# Reshaping a Minibinder for an Enterococcus Single-Stranded DNA-Binding Protein

Target, the Enterococcus single-stranded DNA-binding protein (possibly one domain of it): LWFNQYCNLRETTYMRRADLFYQLINELDNLLVNDEFMISDMFKGFVWKKVSKADRLWLGREFLNKVKNNEVKNIKIMEKTSSNKQMYKKI

Starting binder, 90 residues: SLSKKERREIIRNMVKQGKEMLKAFAKGKSVEELYALKNFVPIIIDIVDEIADKEPDDDDDDDLDDIFLLLFDFESDVEKLLAELEEEEQ

Folding the sequences together gives this model.
């Protein structure tokens, strides 16, 4: 019983993270060259409000790492905003 | 009676000590036990996230962000150890 609950929580976490990442990647296809964005711009406001702080941080770290590693292509890392938000640019 | 700052400092110290203890523990464990540890880390993250949601305002987000980043690093370290052990068993 405990093991089954544990396994279900892990699978839910993986599905949640993968869903967020794929939503972000899919929305990048809607950008025009030279569009600048932060990750929160790629989600509807009501969706982003429901994303936990842990998931927002994980997504930010995961996306930045994949851009740095050329796993996500055609994205330039920009300077952070005055509010300390990481910015990107479609190239 | 504990302030927001004191609670976060306690949590940060516990996470740092826990990360070091789990890292040492993981080195001595089988693939099955490391899979168990990998599966527990997201649960711990969710618990910390729930506790953080009950705290007021975001002015001290950097301290909480550091706690989450330590947990993500630990998760990654366990995944790397698992990959290394599975590769050696091949």
């Amino acid at each position: 019983l405990w093991f089954n609950q544990y396994c279900n929580l892990r699978e839910t976490t993986y599905m949640r993270r993968a869903d967020l990442f794929y939503q972000l990647i899919n929305e990048l296809d809607n950008l025009l060259v030279n569009d600048e964005f932060m990750i929160s711009d790629m989600f509807k406001g009501f969706v982003w409000k429901k994303v936990s702080k842990a998931d927002r941080l994980w997504l930010g770290r995961e996306f930045l790492n994949k851009v740095k590693n050329n796993e996500v292509k055609n994205i330039k890392i920009m300077e952070k905003t005055s509010s300390n938000k990481q910015m990107y640019k479609k190239i | 009676s504990l302030s927001k700052k004191e609670r976060r400092e306690i949590i940060r110290n516990m996470v740092k000590q826990g990360k070091e203890m789990l890292k040492a523990f993981a080195k001595g464990k089988s693939v099955e036990e490391l899979y168990a540890l990998k599966n527990f880390v997201p649960i711990i993250i969710d618990i910390v996230d729930e506790i953080a949601d009950k705290e007021p305002d975001d002015d001290d987000d950097d301290d909480l962000d550091d706690i989450f980043l330590l947990l993500f690093d630990f998760e990654s370290d366990v995944e790397k150890l698992l990959a290394e052990l599975e590769e050696e068993e091949q």

The site has two mostly helical patches. One carries target Trp2, Tyr6, Leu9, Arg10, Thr13, Tyr14 and Arg17; the other carries Lys53, Ala54, Leu57, Trp58 and Arg61, beside the loop residue Ser52. The binder meets them with helices 2 and 3.

All structures and binding outcomes here are computational predictions, and none has been measured. Each mutant is made from the parent sequence, the best design so far, and compared with it.

## The two contact helices

After D49N + L69Y, the binder is predicted to bind more tightly. On helix 2, Asp49 hydrogen-bonds to target Ser52 and rests on Ala54, whereas Asn49 only grazes Ser52. On helix 3, Tyr69 keeps the leucine's contact with target Arg61 and also reaches Leu57. The broader ring may outweigh the polar contacts lost at binder Asn39 and Asp61, though neither swap is tested alone. Both enter the parent sequence.

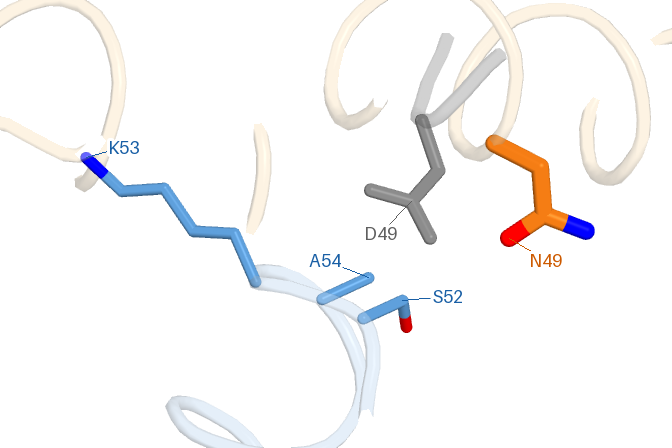
D49N beside target Ser52, Lys53 and Ala54, with the old side chain gray, the new one orange and target residues blue. Each close-up shows one of several predicted models, with close polar atoms joined by dashes; some don't hold up in repeat predictions, and the text doesn't count them.

The binder with N39D + D46Q is predicted to outbind the parent sequence. Asn39 of helix 2 only brushes target Tyr6, but Asp39 forms a salt bridge with Arg10. Gln46 lightly touches target Leu9, where Asp46 has no steady contact. The new charge pair is a plausible cause, although the binder also shifts on the target. Both swaps are kept.

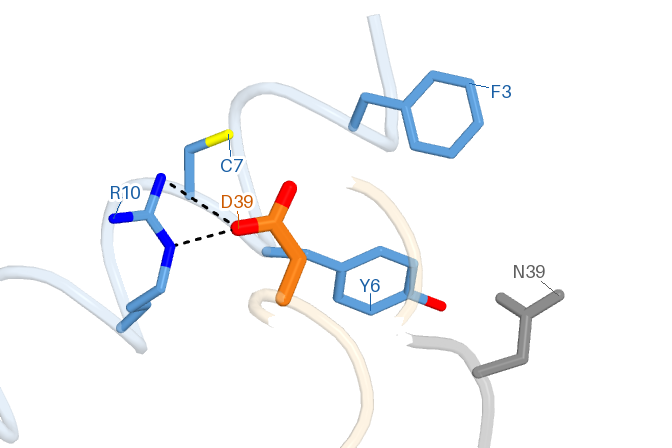
N39D near target Tyr6 and Arg10, with the old binder laid onto the new pose.

Introduced into the parent sequence, N49P + A52Y produces a large loss in predicted binding. In the current parent, Asn49 lies against target Ala54 and hydrogen-bonds to the backbone of Lys53 and Ala54, while binder Ala52 has no steady partner. The mutant cannot be placed confidently on the target. Proline lacks the side-chain amide and tends to distort helices, and tyrosine adds bulk nearby, so either could be responsible. Neither is kept.

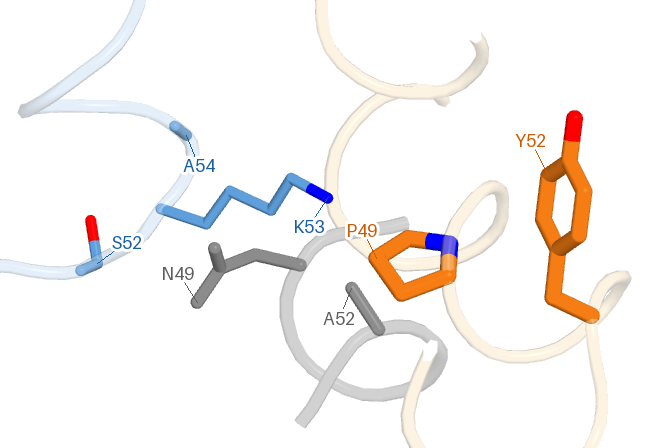
N49P + A52Y near target Ser52, Lys53 and Ala54, with the mutant laid onto the parent's pose.

After F68L + D73N, the binder is expected to bind much more loosely. Both positions are on helix 3, where Phe68 covers target Lys53, Ala54 and Leu57, and Asp73 pairs with Arg61. No reliable complex emerges. Leucine remains hydrophobic, but asparagine cannot form a salt bridge, which makes the lost charge a reasonable suspect. The parent sequence stands.

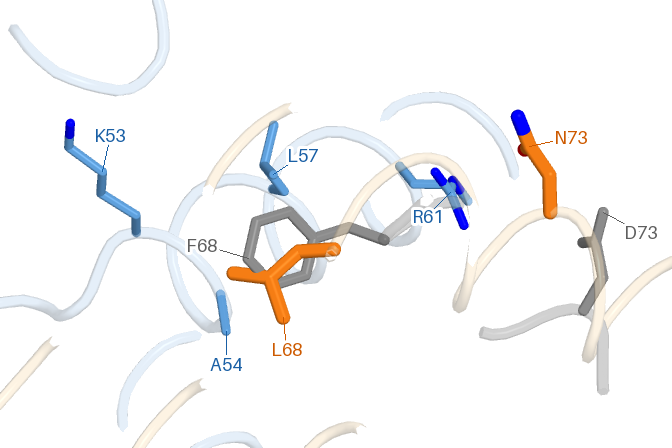
F68L + D73N with target Lys53, Ala54, Leu57 and Arg61.

The binder with P42L is expected to outperform the parent sequence. Pro42 touches only target Arg10, whereas Leu42 packs against Leu9, Arg10 and Thr13. Binder Tyr35 also gains contact with Arg10, and Lys38 with Tyr14. Leucine probably fills this surface better while letting helix 2 take a more regular shape. This single swap is carried forward.

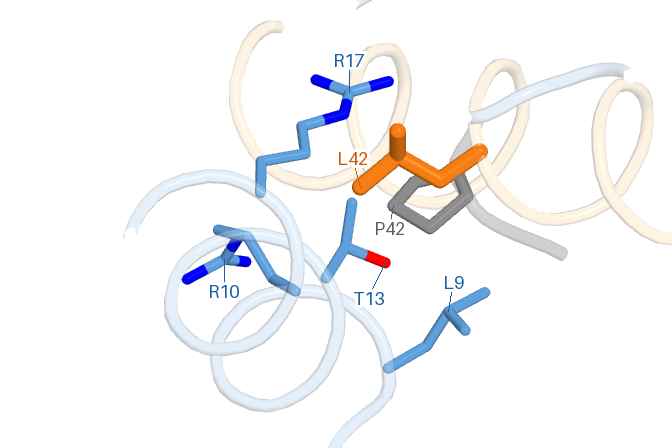
P42L among target Leu9, Arg10, Thr13 and Arg17.

## Around target Lys53 and Leu57

Introduced into the parent sequence, L64Q + F72V sharply lowers predicted binding. On helix 3, Leu64 rests against target Lys53, and Phe72 spans Ala54, Leu57 and Trp58. The mutant has no dependable binding position. Glutamine is polar, and valine is short and poorly suited to helices, so both swaps plausibly weaken the hydrophobic contact. They are discarded.

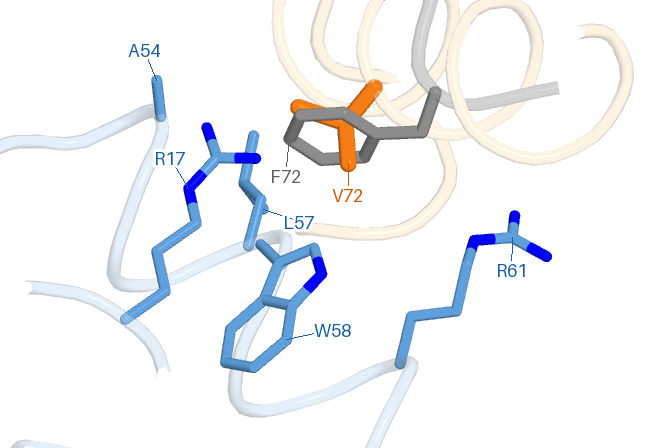
F72V facing target Ala54, Leu57, Trp58 and Arg61.

After N49F + Y69L, the binder is predicted to bind far more weakly. Phenylalanine cannot make Asn49's hydrogen bonds to the target backbone, and the other swap removes a tyrosine that packs against Leu57 and Arg61 and shares a backbone hydrogen bond with the latter. The model settles on no clear complex. Since the starting binder docks with Leu69, suspicion falls more on Phe49, though this is an inference. The parent sequence is unchanged.

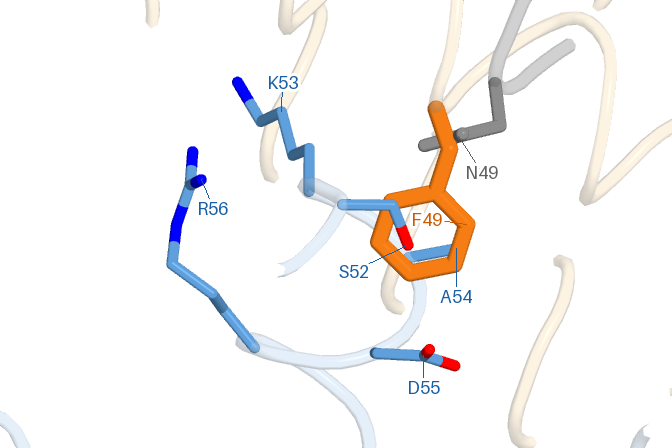
N49F near target Ser52, Lys53 and Ala54, with the mutant laid onto the parent's pose.

## Around target Arg10 and Arg61

The binder with K38L + S76D is predicted to bind more tightly than the parent sequence. Lys38 packs against and hydrogen-bonds to target Tyr14; Leu38 lies along Arg10 instead. Ser76 has no steady contact, but Asp76 forms a salt bridge with target Arg61. Binder Phe72 now reaches Arg61 too, and Glu79 meets Tyr14. Both swaps make the binder more negative, which may suit this arginine-rich site, and both are retained.

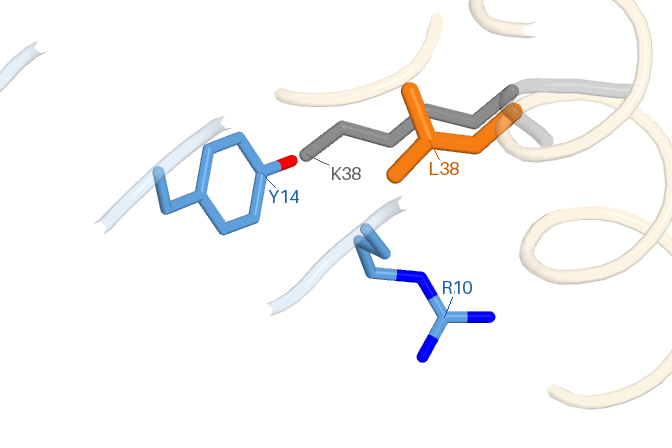
K38L beside target Arg10 and Tyr14.

Introduced into the parent sequence, Y35N produces no net change in predicted binding. Asparagine packs against target Arg10 as tyrosine does, and binder Asp39 adds packing on the same arginine. The ring therefore seems dispensable. With no clear gain, Tyr35 stays.

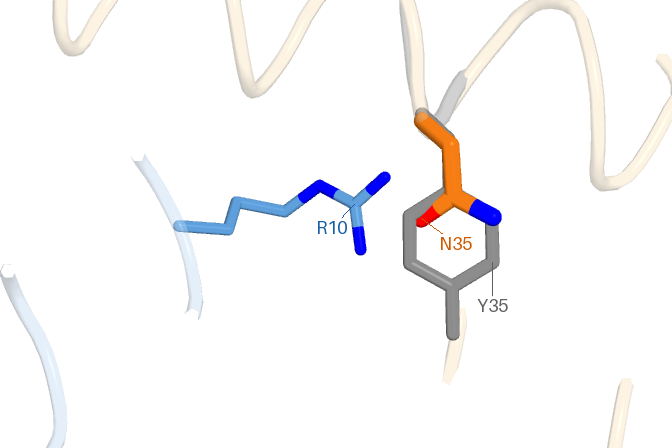
Y35N next to target Arg10.

After Y69Q + F72E, the binder is expected to bind much less tightly. The parent's two rings together cover target Ala54, Leu57, Trp58 and Arg61, and without them no convincing complex forms. Glutamate might seem a good partner for Arg61, but burying a charge against leucine and tryptophan is probably costly. The rings remain in the parent sequence.

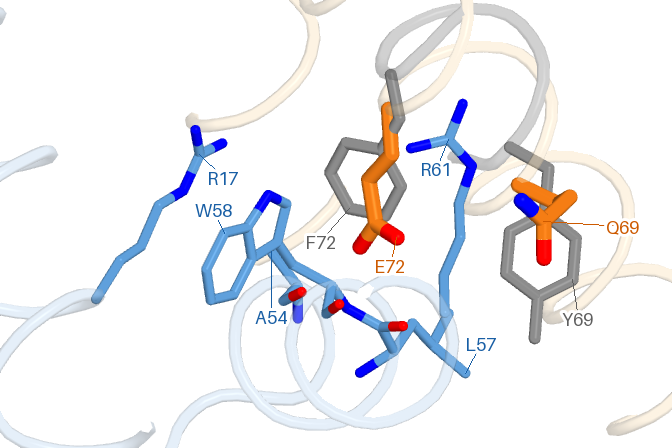
Y69Q + F72E facing target Ala54, Leu57, Trp58 and Arg61, with the mutant laid onto the parent's pose.

The binder with D76L roughly matches the parent sequence in predicted binding. The salt bridge to target Arg61 gives way to a glancing touch, and binder Phe72 loses its contact with that arginine. This bridge apparently adds little, perhaps because binder Asp73 already supplies a countercharge. Asp76 stays.

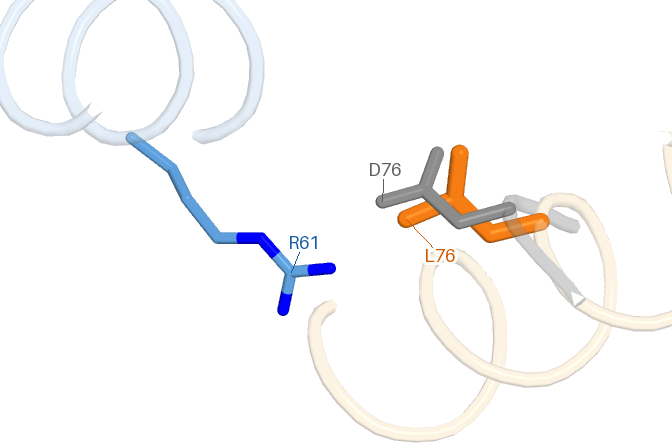
D76L next to target Arg61.

Introduced into the parent sequence, Y35N + F68L leaves predicted binding about the same. Asn35 only skims target Arg10, but Leu68 covers Lys53, Ala54 and Leu57 just as phenylalanine does. Binder Ala52 gains contact with Lys53, while Ile43 loses Leu9. Tolerance of Leu68 points toward D73N as the cause of the earlier loss, although the parent has changed since. Neither swap is adopted.

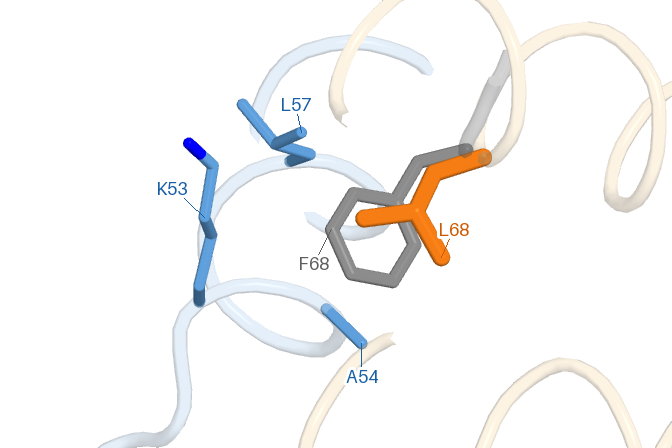
F68L against target Lys53, Ala54 and Leu57.

## The scaffold and the interface margins

After I11F + E55T, the binder is predicted to bind more tightly. Position 11 lies in helix 1 and position 55 in a loop, and neither touches the target steadily before or after. The contacts do not explain this gain, though an effect on the binder's own fold is possible. Both swaps join the parent sequence.

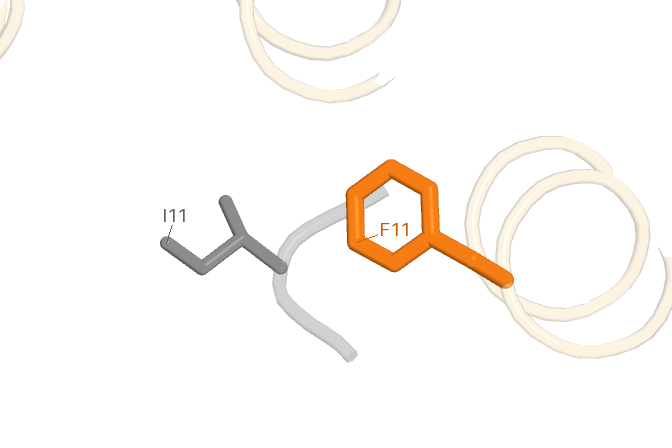
I11F, with the old binder laid onto the new pose and no target residue close enough to draw.

The binder with D53E is expected to bind about as well as the parent sequence. Asp53 of helix 2 has no steady contact, and the longer glutamate just reaches target Ser52 and Lys53. It forms no salt bridge, which may be why the added length brings nothing. The swap is set aside.

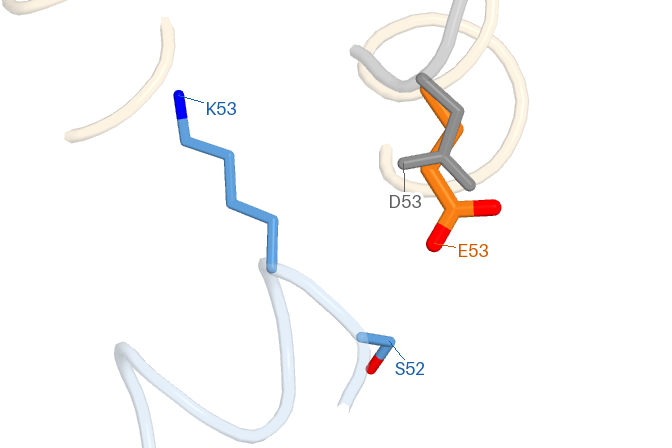
D53E near target Ser52 and Lys53.

## Around target Arg10 and Arg17

Introduced into the parent sequence, Y35N + L37T makes no appreciable difference to predicted binding. Asn35 now hydrogen-bonds to target Arg10, in place of the tyrosine's packing, while position 37 stays clear of the target with either residue. The two ways of meeting Arg10 appear about equivalent, and the parent sequence is retained.

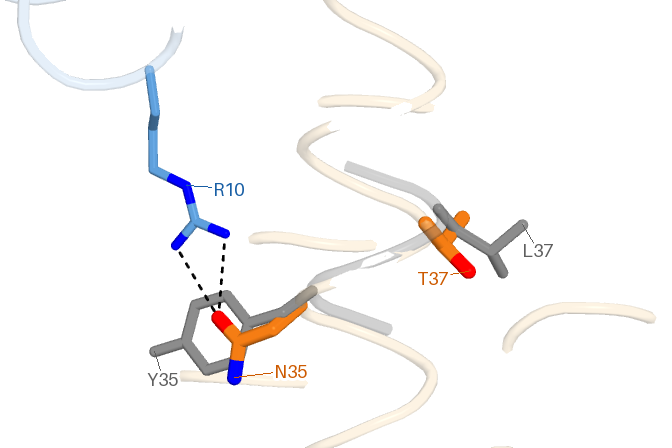
Y35N + L37T with target Arg10.

After F72D + E75W, the binder is expected to bind far more loosely. Aspartate replaces the ring lying on target Ala54, Leu57, Trp58 and Arg61, while tryptophan removes Glu75's salt bridge to Arg17. The mutant cannot be docked with confidence and is dropped. Every mutant lacking Phe72 fares this way, which suggests that the ring is an anchor, although each also carries a second swap.

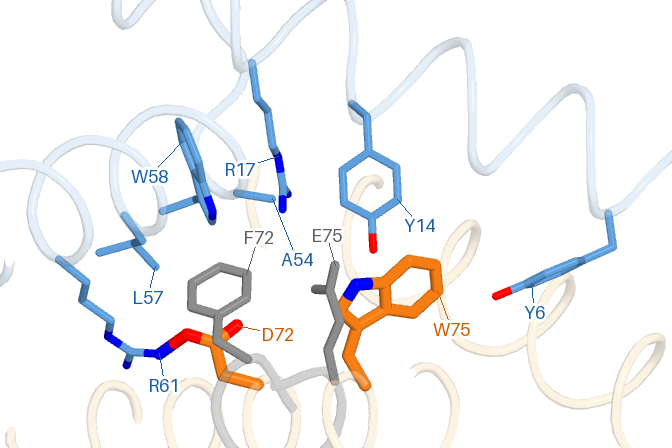
F72D + E75W near target Arg17, Ala54, Leu57, Trp58 and Arg61.

## What the target wants

The best design is the I11F + E55T mutant, which also carries K38L, N39D, P42L, D46Q, D49N, L69Y and S76D. It forms a confidently modelled interface and is predicted to bind far better than the starting binder.

Final sequence: SLSKKERREIFRNMVKQGKEMLKAFAKGKSVEELYALLDFVLIIIQIVNEIADKTPDDDDDDDLDDIFYLLFDFEDDVEKLLAELEEEEQ

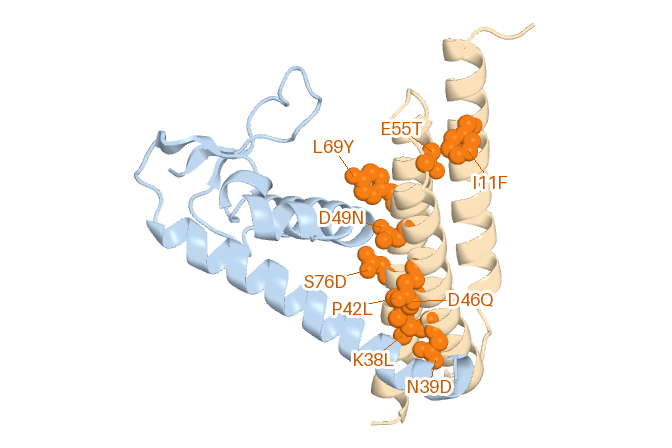
The final complex, with the target pale blue, the binder pale orange and side chains that differ from the start as orange spheres.

On helix 3, the predictions favor hydrophobic cover for the target surface around Ala54, Leu57 and Trp58: phenylalanine at binder position 72, tyrosine at 69, and phenylalanine or leucine at 68. On helix 2, they favor Leu42 against target Leu9 and Arg10, the best-isolated gain, with Leu38 alongside and Asn49 bonding to the backbone of target Lys53 and Ala54.

Acidic side chains complete the modelled interface: binder Asp39 pairs with target Arg10, Asp65 with Lys53, Asp73 with Arg61 and Glu75 with Arg17. Positions 35, 53 and 76 tolerate the alternatives tried.

The predictions argue against small or charged residues at position 72, proline or a bulky ring at 49, and giving up the charge on Asp73 or Glu75, although each of these warnings rests on paired swaps.